Interviewer: The target is a DUF6876 family protein from Burkholderiaceae, possibly a single domain of it: MQDKDTILRDLPNFTGTTHWYRIYPKVLLTDGTKYLADAADAYWLMDAVASHIMGREKVDSFAVVKLDVVGSAAVLTLDDGNGNVFASQDIPFTTFPLDEILVYCEWDGQRWTILLPSEH

The starting antibody Fv, numbered sequentially along each chain, is: VH: EVQLVESGGGLVQPGGSLRLSCAASGFTINSHAIHWVRQAPGKGLEWVASIKQSVSSTSYADSVKGRFTISADTSKNTAYLQMNSLRAEDTAVYYCARVKVILFLSSSSGKPKDTSYWGQGTLVTVSS VL: DIQMTQSPSSLSASVGDRVTITCRASQSLLSAVAWYQQKPGKAPKLLIYSASNLQSGVPSRFSGSRSGTDFTLTISSLQPEDFATYYCQQQVYLPWTFGQGTKVEIK

Co-folded model of the target and the binder:
Amino acid sequence: MQDKDTILRDLPNFTGTTHWYRIYPKVLLTDGTKYLADAADAYWLMDAVASHIMGREKVDSFAVVKLDVVGSAAVLTLDDGNGNVFASQDIPFTTFPLDEILVYCEWDGQRWTILLPSEH
Amino acid sequence: EVQLVESGGGLVQPGGSLRLSCAASGFTINSHAIHWVRQAPGKGLEWVASIKQSVSSTSYADSVKGRFTISADTSKNTAYLQMNSLRAEDTAVYYCARVKVILFLSSSSGKPKDTSYWGQGTLVTVSS
Amino acid sequence: DIQMTQSPSSLSASVGDRVTITCRASQSLLSAVAWYQQKPGKAPKLLIYSASNLQSGVPSRFSGSRSGTDFTLTISSLQPEDFATYYCQQQVYLPWTFGQGTKVEIK
């Protein structure tokens, strides 16, 4: 796991993606979210997001994901981009190195992609 | 150095059309999101449209959907806002901007520089 | 759409005063709020990004903070050049939305 300052310095450099990384049959990561998962030991976060987003393509093609870390606990929320939260998950313990993270999910007709805001 | 220069503003009658240009220098427009933000006289800022040409992404405010079209010509390093069916409430100074959205930077070392660039604005007046 | 409710709409203050401008978001934005300064006839200038990070070249008398959905811009000792209108902006959701603005007048 990289330290917080290294991750915060590197994340803004992801302004688009050249590769897509499949973590489930219909869920991809970008260069930026692959970096986040590797650097923060945060594949658990990608898995949690995937578990909430699979099947949502029947209702919506976009989601906003927020992780808010307070002490060693966190709250994960997903909303539809219009203020309607459709999933919330309490995380009683995490070693996630950042105080917060925001990512987007987009459906392209075949797969969900989890991406950083700087990549959008 | 990064610069954005708007042009194409002027006086136009209701129902008319106008095309604004945003000429970019110091960076390649294709790989950056470009935004149009407008400000009616004496009023606040209102986002209008965005384009990121490298991923073929465009977005519009509801107030302009179906009437305005944002585009880019990478060979001229210029973004455009085609404004059709203009209304009096479209009267505003129109800015183009390149804004790098940085959400979670707290380290003093490695702080990003020059995260926001705006042009000087171009005035569009829609009046009989 | 995310509403950014900014207050006050205007204020008058003396040079040297501490000025506080607030902006309340209609839902959680984490820290994804920017503050801009705009002088008459000029484009907006970024002061603060990510709620509390000072943009390069901005005087240290400017600071930003967040408490939940409440965001605050503070000028610790107002200077004559700080006469301007200030806007908060959320950068999470499209459409991007701005506060209504706060006009700061020097007495």
């Amino acid at each position: 796991m990289q330290d917080k300052d290294t991750i915060l310095r590197d994340l803004p450099n992801f302004t688009g993606t050249t590769h897509w990384y499949r973590i489930y049959p219909k869920v991809l990561l970008t260069d930026g979210t692959k970096y986040l998962a590797d650097a923060a030991d945060a594949y658990w976060l990608m898995d949690a997001v995937a578990s909430h987003i699979m099947g949502r393509e029947k209702v919506d093609s976009f989601a906003v994901v927020k992780l808010d870390v307070v002490g060693s606990a966190a709250v994960l929320t997903l909303d539809d981009g219009n203020g309607n939260v459709f999933a919330s998950q309490d995380i009683p313990f995490t070693t996630f190195p950042l105080d917060e993270i925001l990512v987007y999910c987009e459906w392209d007709g075949q797969r969900w992609t989890i991406l950083l805001p700087s990549e959008h | 150095e990064v610069q954005l220069v708007e042009s194409g503003g002027g006086l136009v009658q209701p129902g008319g059309s106008l095309r604004l240009s945003c000429a970019a220098s110091g960076f390649t427009i294709n790989s950056h999101a470009i935004h149009w933000v407008r400000q009616a006289p004496g009023k606040g800022l209102e986002w209008v449209a965005s384009i990121k040409q490298s991923v073929s992404s465009t977005s519009y405010a509801d107030s302009v959907k179906g009437r305005f079209t944002i585009s880019a010509d990478t060979s001229k390093n210029t973004a455009y806002l085609q404004m059709n069916s203009l209304r009096a409430e479209d009267t505003a100074v129109y800015y183009c901007a390149r804004v790098k959205v940085i959400l979670f930077l707290s380290s003093s070392s490695g702080k990003p520089k020059d995260t926001s660039y705006w042009g000087q604005g171009t005035l569009v007046t829609v009046s009989s | 759409d995310i509403q950014m409710t900014q207050s006050p709409s205007s204020l008058s203050a003396s040079v040297g005063d501490r000025v506080t401008i607030t902006c309340r978001a209609s839902q959680s934005l984490l820290s994804a709020v920017a503050w801009y300064q705009q002088k008459p006839g000029k484009a907006p200038k970024l002061l603060i990004y990510s709620a509390s990070n000072l943009q390069s070249g901005v005087p240290s008398r400017f600071s930003g903070s967040r408490s939940g959905t409440d965001f605050t811009l503070t000028i610790s000792s107002l200077q004559p050049e700080d006469f301007a209108t200030y806007y908060c902006q959320q950068q999470v959701y499209l459409p991007w939305t701005f506060g209504q603005g706060t006009k700061v007048e020097i007495k």

Every structure and outcome here is a computed prediction, and none rests on a binding measurement.

The first round is light L30E, in CDR-L1. What happens?

Designer: The modelled interaction gets much weaker. Light L30 lies against target K66, D68 and E100, all on strands, and with glutamate the antibody has no reliable predicted placement. A negative charge beside two target carboxylates is plausibly unwelcome, even with a lysine nearby.

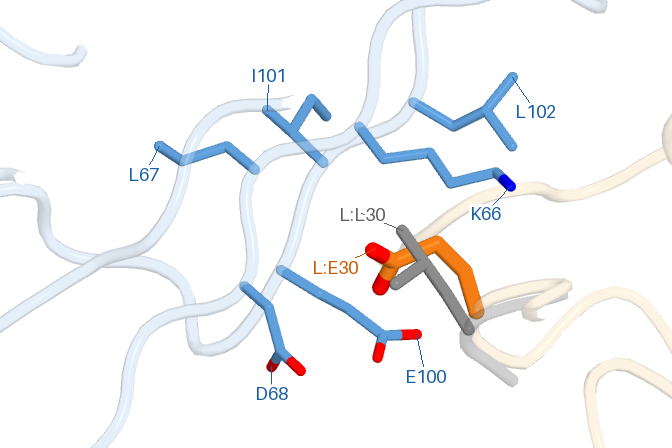
Light L30E, with the variant overlaid on the earlier pose near target K66, D68 and E100, showing the old side chain in gray, the new in orange and target residues in blue. The close-ups each come from a single predicted structure, whose polar contacts are dashed; the description keeps to bonds found in a majority of the models.

Interviewer: And light L30Q, a neutral substitution at the same position?

Designer: That also weakens the modelled interaction sharply, again leaving no dependable pose. Charge therefore cannot be the whole explanation. Both replacements are polar, so I infer that this site favors leucine's branched hydrocarbon, which can rest against the carbon portions of the target's charged side chains. The starting design remains the incumbent.

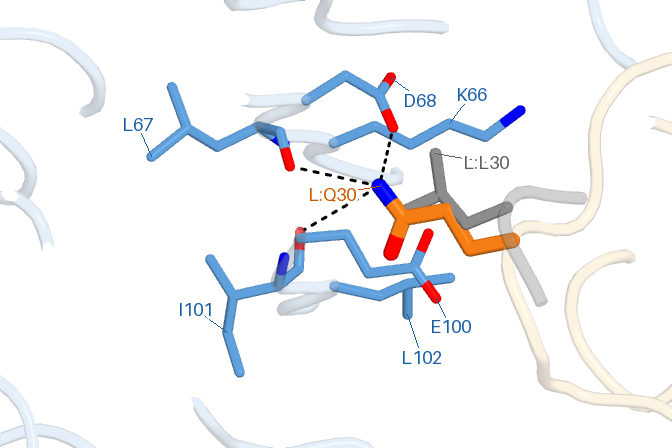
Light L30Q, with target K66, D68, E100 and L102.

Interviewer: What does heavy A33R do in CDR-H1?

Designer: It makes the modelled interaction stronger. Alanine has no consistent contact with the target, whereas arginine reaches H120, the last residue of the target sequence, and lies against it. Elsewhere, light L30 loses its packing with target D68, and light Y93 its packing with target K66. The extra reach seems to outweigh those losses, and this variant becomes the incumbent.

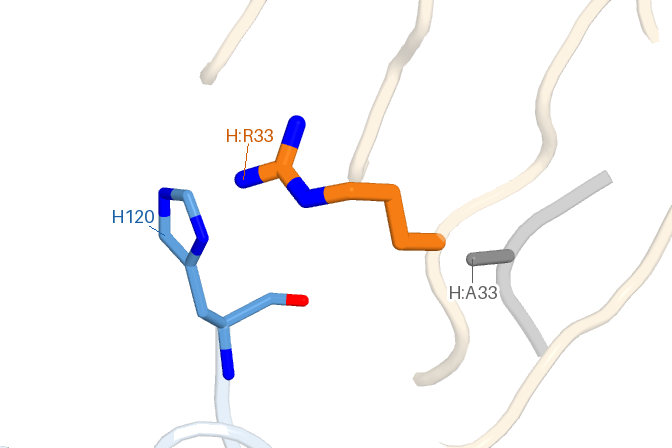
Heavy A33R, with target H120.

Interviewer: How does heavy K52S, in CDR-H2, compare with that?

Designer: The modelled interaction is weaker. In the incumbent, heavy K52 donates a hydrogen bond to the backbone of target E119 and rests against H120. Serine only grazes H120. It can form hydrogen bonds too, but is probably too short to span this gap, so the lysine stays.

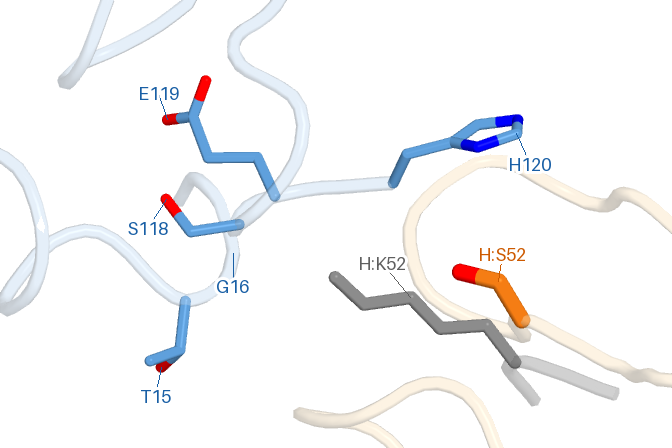
Heavy K52S, with target T15, S118, E119 and H120.

Interviewer: What about light S31H, back in CDR-L1?

Designer: Here the modelled interaction weakens. Light S31 holds target E100 through both its backbone and its side chain. Histidine retains a hydrogen bond to E100 but loses the backbone one, and heavy L103 also comes away from target I101. My reading is that a small hydroxyl lets the loop approach closely, while a ring displaces it. Serine is retained.

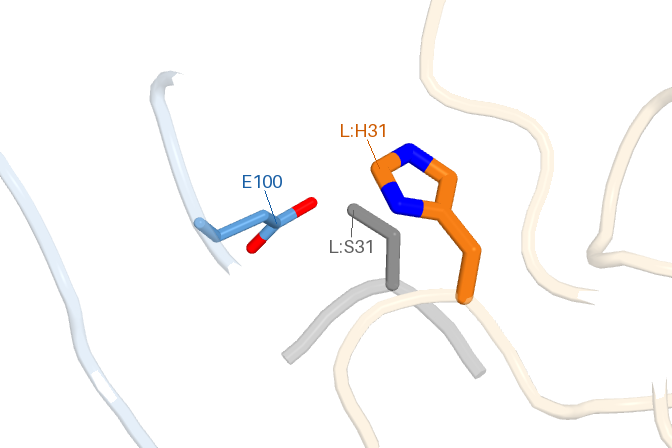
Light S31H, with target E100.

Interviewer: Next is heavy S108F, in CDR-H3. How does it fare?

Designer: The modelled interaction comes out weaker, and the substitution is dropped. Heavy S108 just brushes D5, on a target helix, and phenylalanine finds no lasting contact. So faint a lost contact explains little, though an aromatic ring is an unlikely partner for an aspartate.

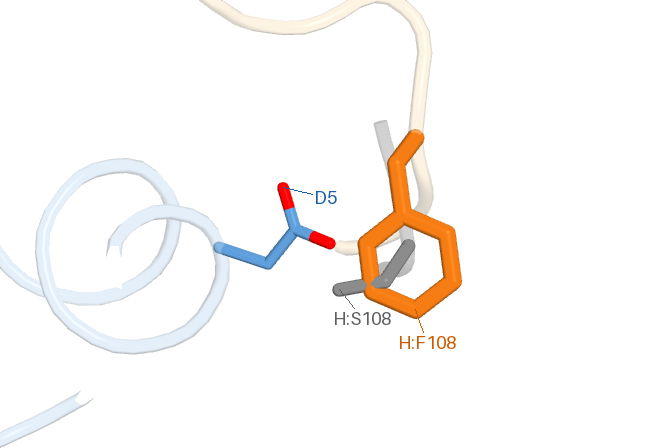
Heavy S108F, with target D5.

Interviewer: And light L29D, in CDR-L1?

Designer: There is a large weakening of the modelled interaction. Light L29 hardly meets target K66, yet with aspartate no convincing pose emerges. One might expect an acid to pair with that lysine, but this position in a light chain commonly points inward and supports the loop. A charge there may disturb the neighboring light S28, L30 and S31, which all engage the target. The incumbent stands.

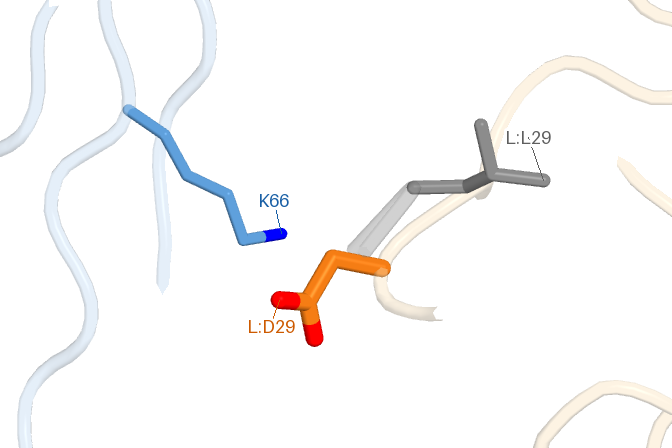
Light L29D, with target K66.

Interviewer: What comes of light Q27T, in the same loop?

Designer: A stronger modelled interaction. Glutamine skims G83 in a target loop, and threonine skims both G83 and K66. Meanwhile light Y93 gains packing against target G83, and heavy K100 loses its contact with target T15. Threonine's own contacts are too faint to account for the gain, but a shorter, branched side chain may help the light chain settle against that loop. The incumbent now carries heavy A33R and light Q27T.

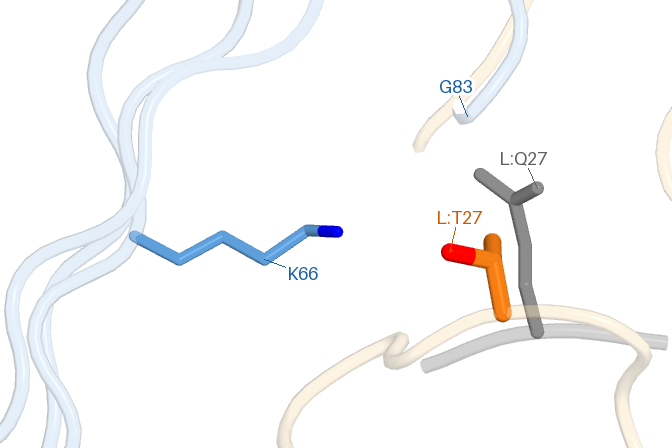
Light Q27T, with target K66 and G83.

Interviewer: Moving to CDR-L3, what is the result of light Y93E?

Designer: The modelled interaction becomes far weaker. Light Y93 lies across target V64, D79, G81 and G83, and forms hydrogen bonds with K66 and D79. With glutamate, the complex cannot be placed with any certainty. Tyrosine offers a flat surface that suits exposed glycine backbone, plus a hydroxyl that can both donate and accept hydrogen bonds. Glutamate lacks the ring and would bring a negative charge toward target D79.

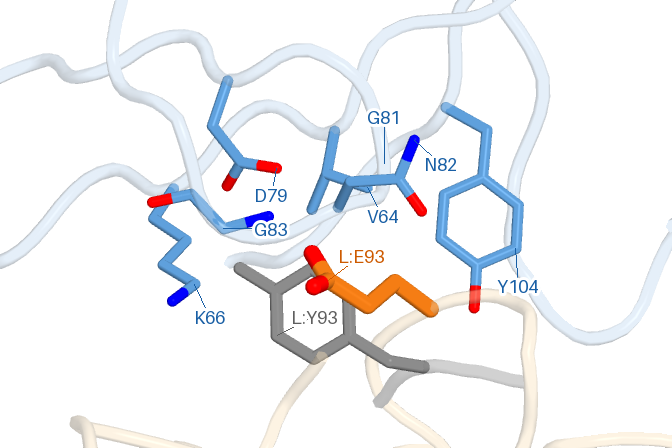
Light Y93E, with target V64, K66, D79, G81 and G83.

Interviewer: Does the shorter acid, light Y93D, behave differently?

Designer: No, the modelled interaction again weakens greatly, with no trustworthy pose. Aspartate has even less surface with which to cover target V64 and the glycines. Since both substitutions remove the ring and add a charge, they cannot tell us which matters more. Tyrosine stays.

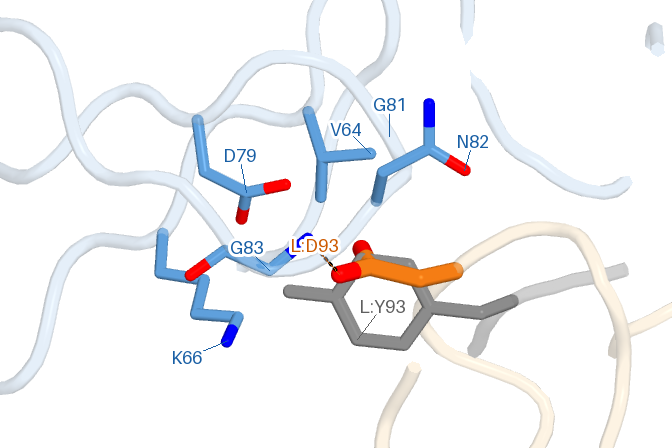
Light Y93D, with target V64, K66, D79, G81 and G83.

Interviewer: How about heavy S106K, in CDR-H3?

Designer: The modelled interaction is essentially unchanged. Serine makes only glancing contact with target L8, and lysine has no persistent partner. It probably points into solvent, where its charge contributes little. The incumbent keeps serine.

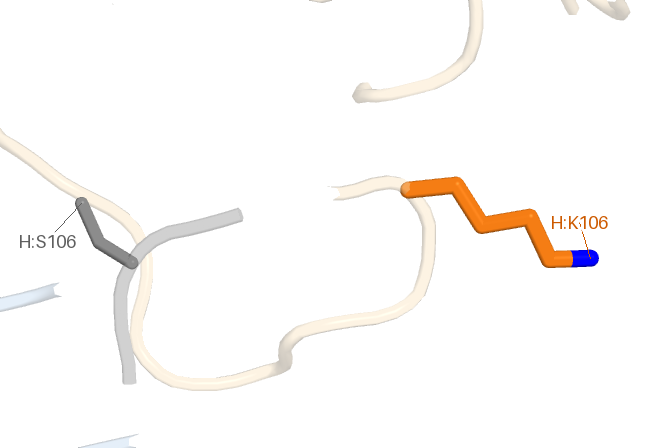
Heavy S106K, with the earlier binder overlaid on the new pose and no target residue near enough to be drawn.

Interviewer: Heavy R33N revisits CDR-H1. What does it do?

Designer: It leaves the modelled interaction weaker. In the current incumbent, heavy R33 forms a hydrogen bond to the backbone of target H120, and asparagine makes one too. What disappears is the bond from heavy K52 to the backbone of target T15. Perhaps the shorter side chain reaches H120 only by shifting the local fit at the lysine's expense. Arginine outperforms both alanine and asparagine, which suggests that length or positive charge matters, so it remains.

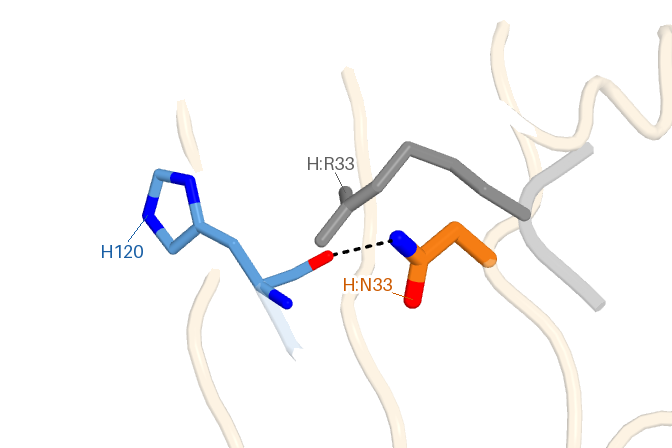
Heavy R33N, with target H120.

Interviewer: What happens with heavy F104G, in CDR-H3?

Designer: The modelled interaction strengthens. Phenylalanine sits against the hydrophobic target residues L8, L11 and I101, whereas glycine only comes lightly up to K4, L8 and E100. Elsewhere, heavy S106 gains a hydrogen bond to target D5. Giving up hydrophobic packing usually carries a cost, so the contacts explain this only partly. Removing the ring, or adding backbone freedom, may let the loop sit better along the target helix. This substitution joins the incumbent.

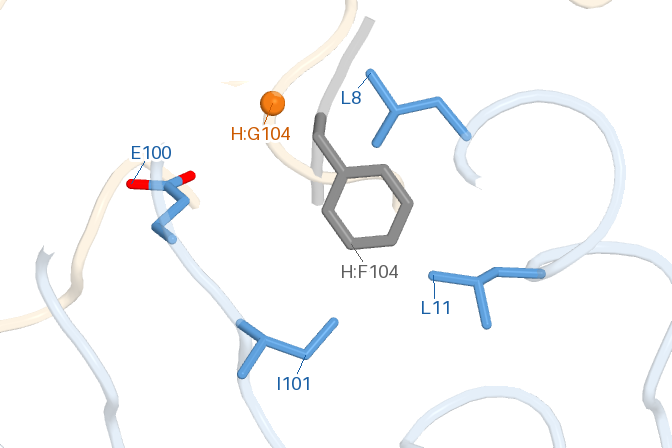
Heavy F104G, with target L8, L11, E100 and I101.

Interviewer: And light S28N, in CDR-L1?

Designer: The modelled interaction stays about level. Both serine and asparagine bond to target K66 through the light chain's backbone, which probably explains why the side chain matters little. The bond from heavy S106 to target D5 is lost without an evident penalty. The substitution is not carried forward.

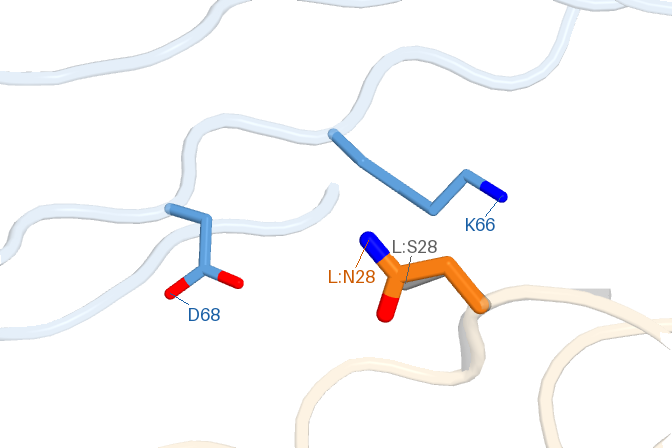
Light S28N, with target K66 and D68.

Interviewer: What about heavy S116G, at the base of CDR-H3?

Designer: It makes no appreciable difference to the modelled interaction. Neither residue has a stable target contact. Farther along the loop, the backbone of heavy G104 gains a hydrogen bond to target E100, while heavy S106 loses its bond to D5. Those changes may offset each other, and the incumbent holds.

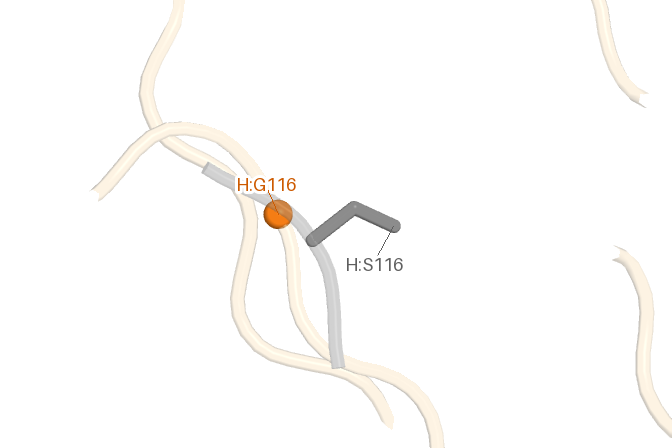
Heavy S116G, with no target residue close enough to be drawn.

Interviewer: Which design is best overall?

Designer: The one with heavy A33R/F104G and light Q27T. Its modelled interaction is much stronger than that of the starting design, and its interface is predicted with confidence. Its sequence is: VH: EVQLVESGGGLVQPGGSLRLSCAASGFTINSHRIHWVRQAPGKGLEWVASIKQSVSSTSYADSVKGRFTISADTSKNTAYLQMNSLRAEDTAVYYCARVKVILGLSSSSGKPKDTSYWGQGTLVTVSS VL: DIQMTQSPSSLSASVGDRVTITCRASTSLLSAVAWYQQKPGKAPKLLIYSASNLQSGVPSRFSGSRSGTDFTLTISSLQPEDFATYYCQQQVYLPWTFGQGTKVEIK

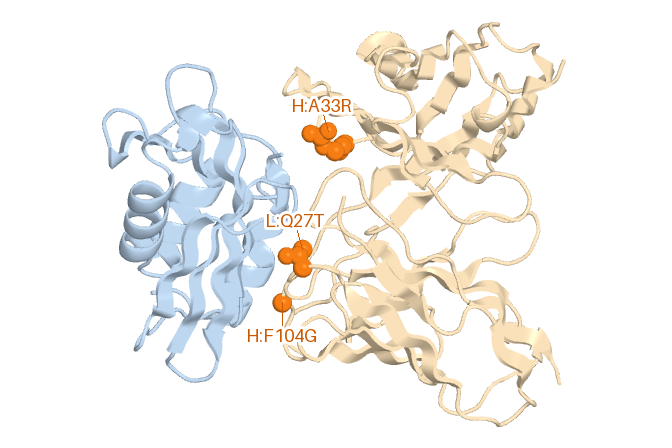
The whole final complex, with the target in pale blue, the binder in pale orange and the side chains that differ from the start as orange spheres.

Interviewer: So what does this target want from a binder?

Designer: On the target's strands, the predictions favor leucine at light 30, against K66, D68, E100 and L102, and tyrosine at light 93, covering V64 and the glycine loop while bonding to K66 and D79. Light 31 suits a small hydroxyl for target E100, and light 27 a compact threonine beside G83. Light R66, in the framework, forms salt bridges with target D68 and E100, and light V92 meets target L102 and Y104, although neither position is varied here.

Around target T15, S118 and H120, the predictions favor long, basic side chains at heavy 33 and 52 that can reach the target's backbone. In CDR-H3 they prefer glycine to phenylalanine at heavy 104. That loop places heavy I102, L103 and L105 against target P12, L102 and L8 respectively, with heavy S106 and S108 bonding to D5.

Above all, they argue against acids at light 29, 30 and 93, and against glutamine at light 30. Rings at light 31 and heavy 108, and short replacements at heavy 33 and 52, are also predicted to weaken the interaction.